The binder covered a stretch of the target where a proline-rich loop runs out of a beta strand, along with neighbouring strands that mix hydrophobic and charged side chains. The target was a bacterial cupin type-2 domain-containing protein, and the binder was a helical minibinder of 81 residues.

Target sequence: MAISHTAPGQPVDALPTGSSDSPERTSALFKSKDLEVMRLILKSGSSLPPHKVPGEITIHCLAGSISVTASGATHILRTGQLSFLLGNTVHDVVALEDTVALVTVAINK

Starting binder sequence: NLTAEEIKNNEYLLNVMDDFLFADSKKEAKKIVKKSVKKYKKDPKSAKDLIAYLKYWLKFLKEDDQDIYEAVEELIYKLAN

Every structure and every shift in binding described here was computed, and none was checked by experiment. Each candidate carried mutations in the binder and was compared with the best design up to that point, called the reference.

## Candidate 1: Y53I

Tyr53, on the binder's fourth helix, rested against the target's Pro49 and hydrogen-bonded to the backbone of its Pro50. With Y53I, predicted binding weakened relative to the reference, and no reliable bound arrangement emerged. Isoleucine has neither a ring to lay against proline nor a hydroxyl, which may have left this way of docking poorly supported.

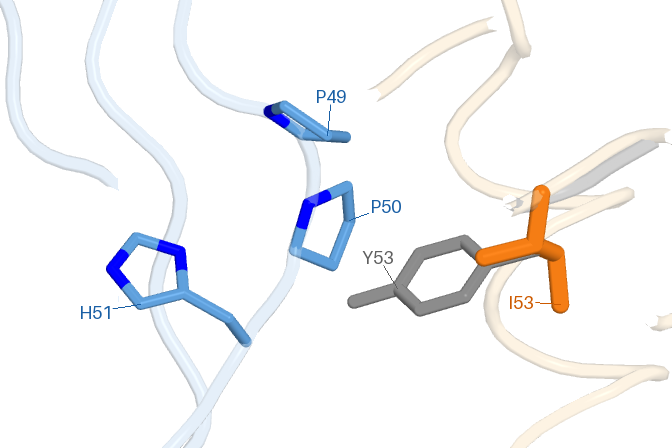
Y53I laid onto the earlier pose, with the old side chain in gray, the new one in orange, and target Pro49, Pro50 and His51 in blue. The close-ups each come from a single predicted structure, whose polar contacts are dashed; only those that persist from model to model count as bonds in the text.

## Candidate 2: W57V

One helical turn along, the binder's Trp57 lay against target Pro49 and His51. W57V weakened modelled binding and left the binder's placement uncertain. Valine is hydrophobic too, but it was probably too small to cover the surface that the indole ring had spanned.

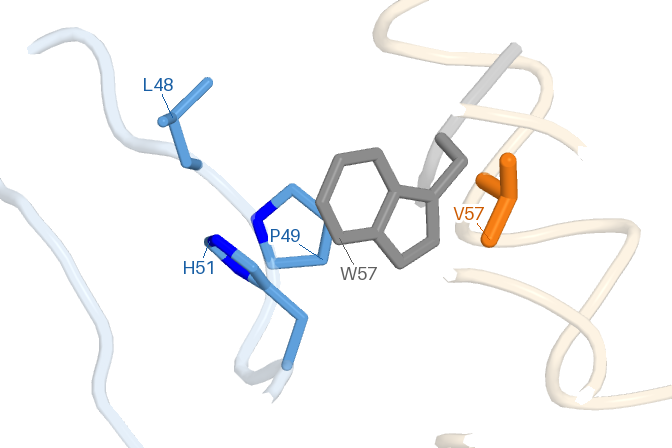
W57V beside target Leu48, Pro49 and His51.

## Candidate 3: L14V/Y53E

This pair changed the binder's Leu14, which touched target Lys52 and Val90 from the second helix, and Tyr53, the partner of target Pro49 and Pro50. Binding was expected to stay about level with the reference, which was kept.

The binder sat differently, however, with Val14 against target His51 and Glu53 making no lasting contact. Tyr53 was apparently dispensable in that arrangement, so the tie says little about how either mutation would suit the original one.

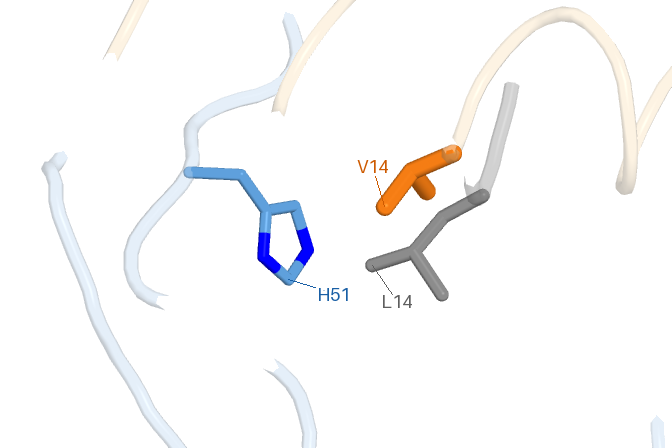
L14V near target His51, with the old binder laid onto the new pose.

## Candidate 4: L14K

L14K put a positive charge where the binder's leucine had met target Lys52 and Val90. Predicted binding was reduced, and the complex could not be modelled with confidence. A lysine here would plausibly repel the target's lysine while offering its valine a poorer hydrophobic partner.

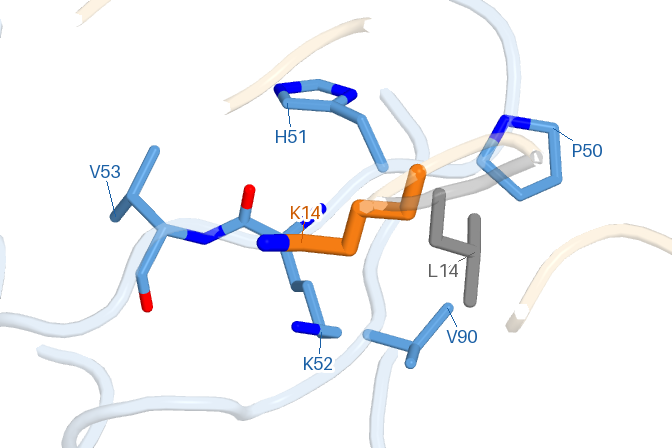
L14K laid onto the earlier pose, among target Pro50, His51, Lys52, Val53 and Val90.

## Candidate 5: W57S

W57S replaced the binder's indole, next to target Pro49 and His51, with a small polar side chain. The mutation hurt computed binding, and no dependable pose was found. Since serine and valine both fell short despite their different polarity, the likely common cause was the loss of a broad aromatic surface.

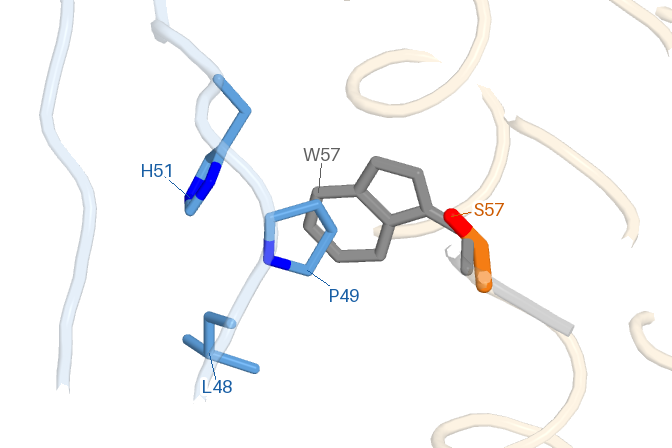
W57S with target Leu48, Pro49 and His51.

## Candidate 6: N15D

Asn15, on the binder's second helix, hydrogen-bonded to target Lys52. After N15D, the binder was predicted to hold more loosely, and its position became unclear. Aspartate would ordinarily be a reasonable partner for lysine, so the contacts did not explain this result.

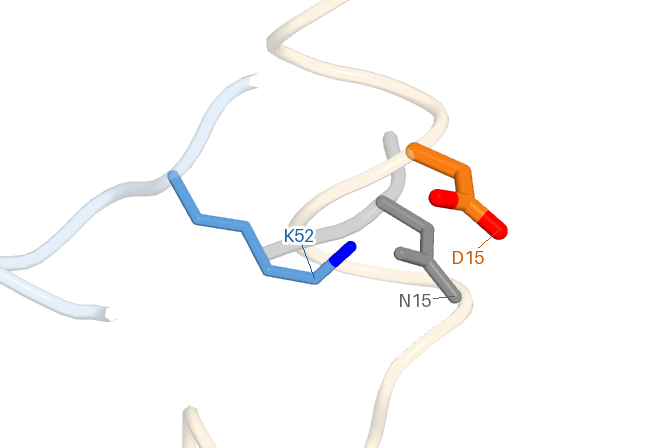
N15D next to target Lys52.

## Candidate 7: A4E/F22L

Ala4, on the binder's first helix, touched target Pro50, while Phe22 on the second helix reached target Val53, Pro54 and Val105. The prediction for A4E/F22L was weaker binding than the reference, with no trustworthy docking. The added negative charge, the smaller hydrophobic side chain or both could have been responsible.

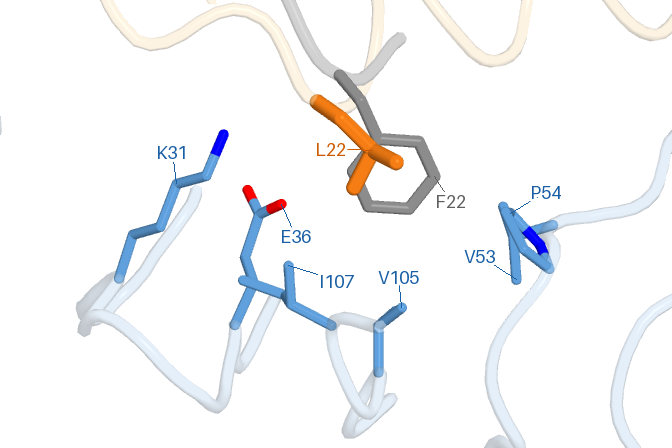
F22L, from the A4E/F22L pair, with target Lys31, Glu36, Val53, Pro54, Val105 and Ile107.

## Candidate 8: A4K/F22L

Here the binder's Ala4, beside target Pro50, became lysine, and leucine again replaced the Phe22 that met target Val53, Pro54 and Val105. A4K/F22L strengthened predicted binding and became the reference.

Lys4 kept the contact with target Pro50 and formed a salt bridge with target Asp92. Leu22 touched only target Pro54, while the binder's Leu21 took up contact with target Val53. This candidate differed from the previous one only at position 4, so lysine was favored over glutamate there, probably because it complemented the target's aspartate. Whether F22L contributed anything by itself remained unknown.

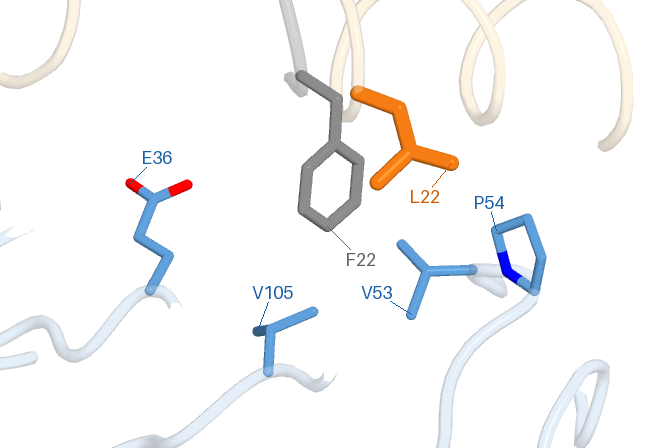
F22L, from the A4K/F22L pair, with target Glu36, Val53, Pro54 and Val105.

## Candidate 9: F60I

In the new reference, Phe60 on the binder's fourth helix nestled against target Thr26, Met38 and Leu48. With F60I, binding was expected to hold roughly steady, and phenylalanine was retained. Ile60 reached only target Leu48, which suggests that a smaller hydrophobic contact was enough at this position.

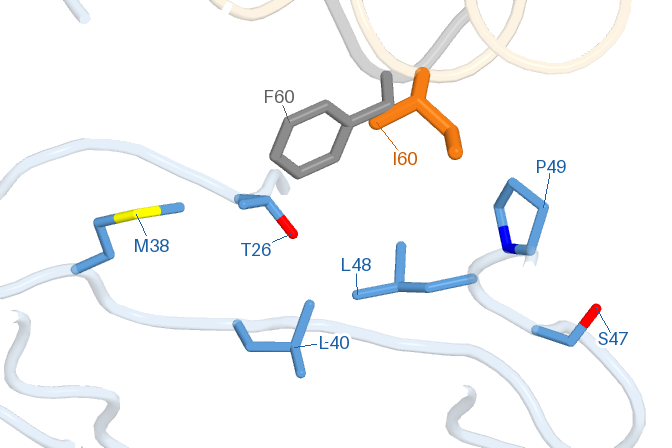
F60I among target Thr26, Met38, Leu40, Ser47, Leu48 and Pro49.

## Candidate 10: Y56M

The binder's Tyr56, also on the fourth helix, leaned on target Pro49. Predicted binding after Y56M was greatly improved, and the mutation joined A4K/F22L in the reference.

Met56 touched the same proline, so the contacts alone did not account for so large a gain. One possibility is that a flexible, nonpolar methionine fitted against the proline more easily than a rigid ring, in a spot already flanked by the binder's Tyr53 and Trp57.

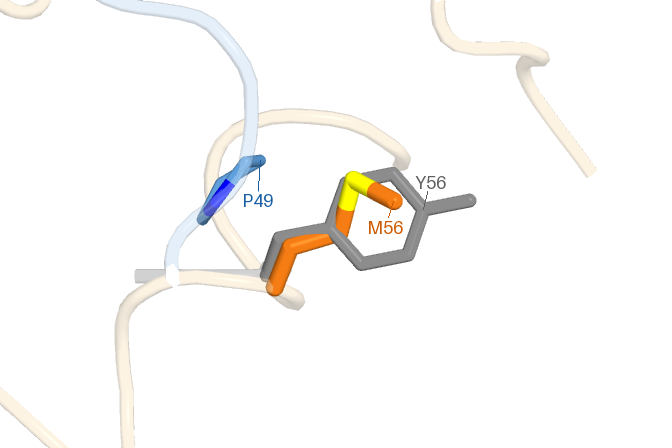
Y56M beside target Pro49.

## Candidate 11: E11L/L14F

Both mutations fell on the binder's second helix, where Glu11 had no persistent partner and Leu14 met target Lys52 and Val90. The pair badly hurt computed binding, and the binder found no well-defined position. Phenylalanine may have crowded the target's loop, or losing an acid near its lysine may have been costly, but the two effects could not be separated.

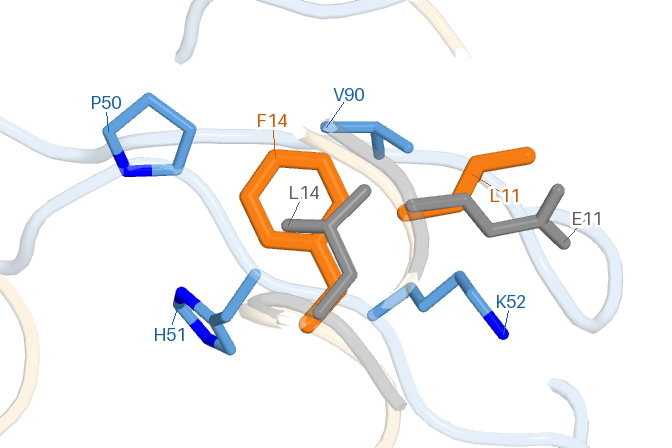
E11L/L14F laid onto the earlier pose, near target Pro50, His51, Lys52 and Val90.

## Candidate 12: K4I/D24E

The binder's Lys4 touched target Pro50 and paired with target Asp92, while Asp24, in a binder loop, formed a salt bridge with target Lys31. After K4I/D24E, the binder was predicted to bind far more loosely.

Ile4 and Glu24 still touched target Pro50 and Lys31 respectively, but neither salt bridge survived. Elsewhere, binder Leu21 gained contact with target His51 and binder Asp64 with target Thr26, while binder Tyr53 left target Pro49 and binder Glu63 lost its hydrogen bond to the target's Thr26 backbone. The missing charge pairs were a likely cause, though neither mutation was tested alone.

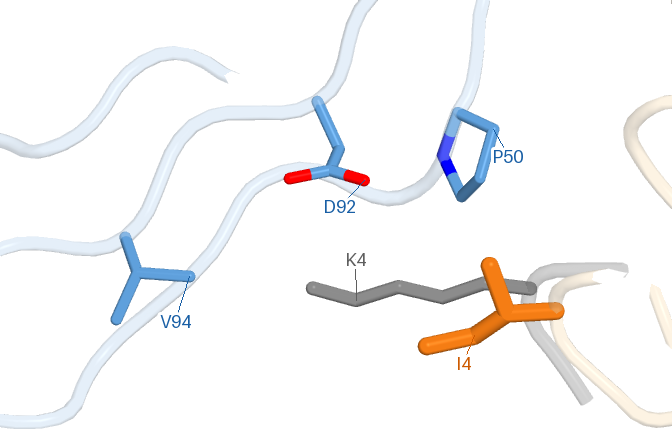
K4I with target Pro50, Asp92 and Val94.

## Candidate 13: K4I/E63Q

Isoleucine again replaced the binder's Lys4, the partner of target Pro50 and Asp92. Alongside it, glutamine replaced Glu63 on the fourth helix, which lay against target Arg25 and hydrogen-bonded to the backbone of target Thr26. Modelled binding was sharply reduced.

Ile4 kept only the proline contact, and Gln63 merely grazed the arginine. Binder Glu11 gained a salt bridge to target Lys52 and binder Asp64 met target Arg25, but the binder's Lys8, Tyr53 and Phe60 lost touch with target Pro50, Pro49 and Met38 respectively. A second large drop involving K4I pointed toward the bridge to target Asp92, without proving its role.

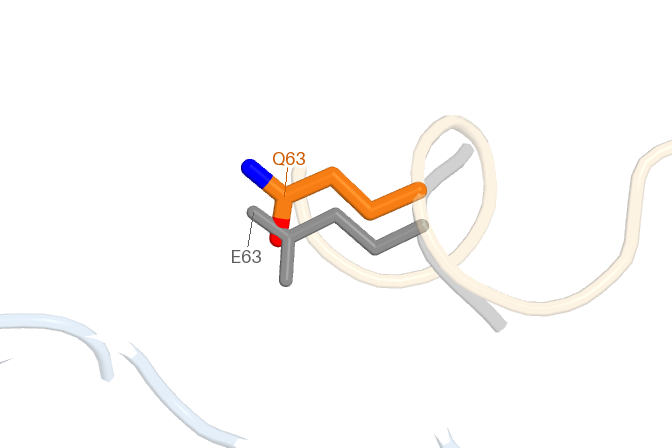
E63Q with the old binder laid onto the new pose and no target residue near enough to draw.

## Candidate 14: D18I

Asp18, on the binder's second helix, formed a salt bridge with target Lys52 and touched target Pro54. The computed verdict on D18I was much weaker binding than the reference, with no credible bound structure. Isoleucine cannot pair with a charge, so the target's lysine probably lost an important partner, and the branched side chain may also have fitted poorly.

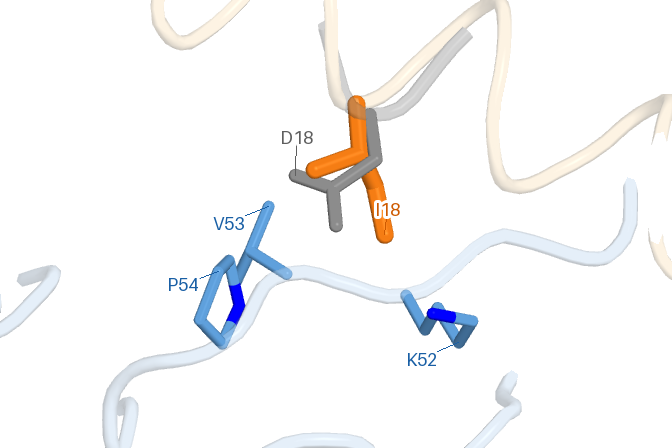
D18I laid onto the earlier pose, beside target Lys52, Val53 and Pro54.

## Candidate 15: N15D

N15D returned, now in a binder carrying A4K/F22L/Y56M, where Asn15 still hydrogen-bonded to target Lys52. It left predicted binding essentially as it was and was not carried forward.

Asp15 turned the hydrogen bond into a salt bridge, perhaps to little benefit because binder Asp18 already paired with that lysine. The same mutation had been unfavorable in the starting design, so its effect evidently depended on the rest of the binder.

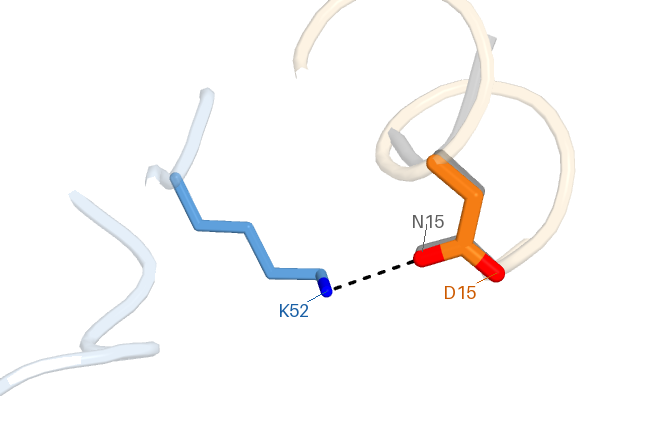
N15D facing target Lys52.

## Candidate 16: D64K

Asp64, on the binder's fourth helix, only brushed target Thr26, Ser27, Ala28 and Met38. With D64K, binding was expected to increase, and this candidate became the reference.

Lys64 settled against target Thr26 and Met38 and formed a salt bridge with target Glu36. Length and charge probably both mattered: lysine's hydrocarbon stem could lie along the surface, while its amine reached an acid that aspartate would have tended to repel.

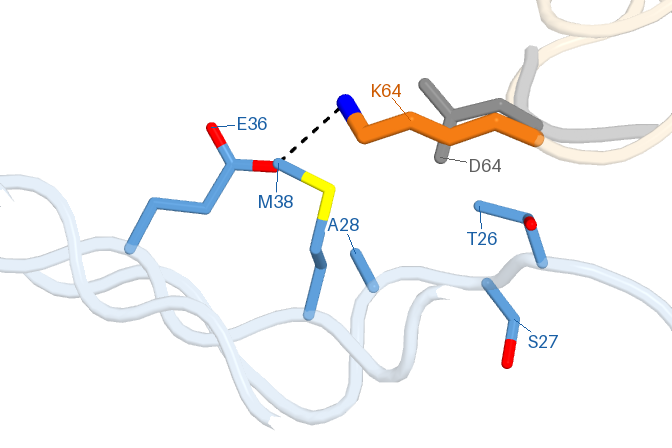
D64K among target Thr26, Ser27, Ala28, Glu36 and Met38.

## Candidate 17: D24N

D24N removed the charge from the binder loop residue that formed a salt bridge with target Lys31. Predicted binding was about unchanged, and the reference kept its aspartate. Asn24 hydrogen-bonded to the same lysine, suggesting that a polar group of similar reach could serve without a full charge.

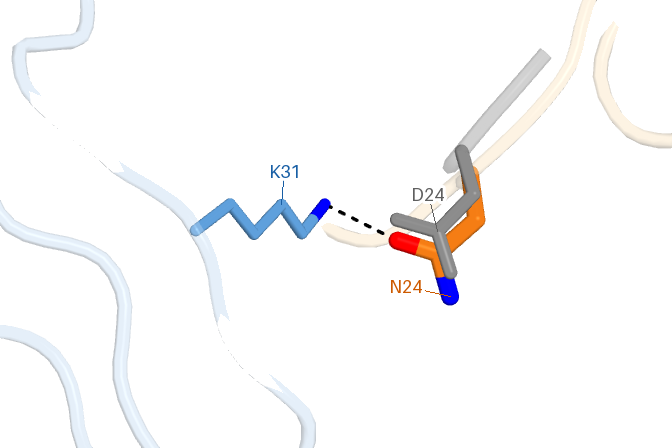
D24N next to target Lys31.

## Candidate 18: K4E/L14F

This pair reversed the charge of binder Lys4, beside target Pro50 and Asp92, and enlarged binder Leu14, beside target Lys52 and Val90. K4E/L14F severely hurt modelled binding.

Glu4 made no stable contact, while Phe14 kept the leucine's partners and added target Pro50. The binder's Ile7 and Lys8 lost that proline, and Lys8 also lost target Val90. Instead, binder Leu2 met the proline and binder Asn1 hydrogen-bonded to the backbone of target Gly72. Repulsion from target Asp92 may have displaced the first helix, although the bulkier phenylalanine could have shared the blame.

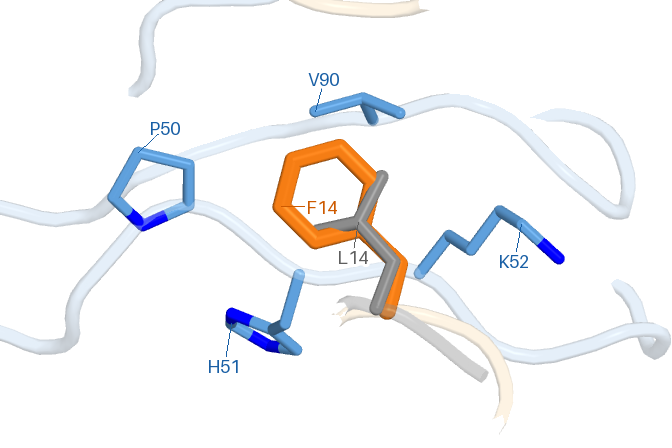
L14F with target Pro50, His51, Lys52 and Val90.

## What the predictions favored

The best design overall was candidate 16, which carried A4K/F22L/Y56M/D64K. It was predicted to bind far better than the starting design, and its interface was modelled with confidence.

Final binder sequence: NLTKEEIKNNEYLLNVMDDFLLADSKKEAKKIVKKSVKKYKKDPKSAKDLIAYLKMWLKFLKEKDQDIYEAVEELIYKLAN

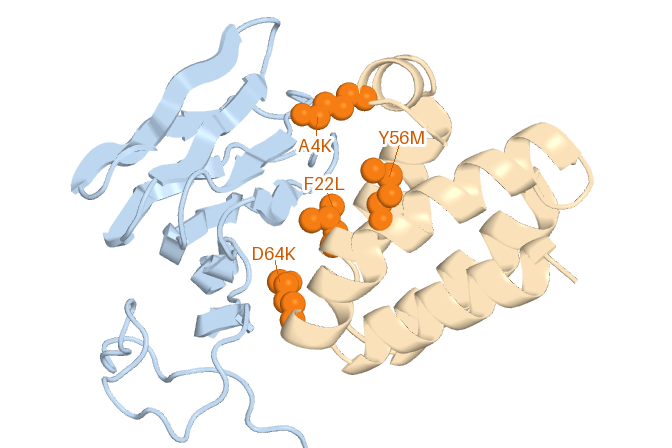
The whole final complex, with the target in pale blue, the binder in pale orange, and the side chains that differ from the start as orange spheres.

The predictions favored a binder that wrapped the target's Leu48 to Pro54 segment in well-fitted nonpolar side chains. On the binder's fourth helix, that meant a large aromatic at position 57, methionine at 56 and, in this pose, a tyrosine at 53 able to hydrogen-bond to the target's backbone. Position 60 accepted either phenylalanine or isoleucine. From the other helices, Ile7 and Lys8 covered target Pro50, Leu14 met target Lys52 and Val90, and Leu21 and Leu22 covered target Val53 and Pro54.

Around that core, the predictions favored complementary charges: binder lysines at 4 and 64 facing target Asp92 and Glu36, and binder Asp18 facing target Lys52. Short polar side chains suited binder positions 15 and 24, with asparagine the safer choice at 15 and either aspartate or asparagine serving at 24.

The binder changes to avoid, on these predictions, were shrinking Trp57, putting isoleucine in place of Tyr53 or Asp18, and placing lysine at 14. Glutamate or isoleucine at 4 and phenylalanine at 14 also appeared only in candidates with weaker predicted binding, though always alongside another mutation.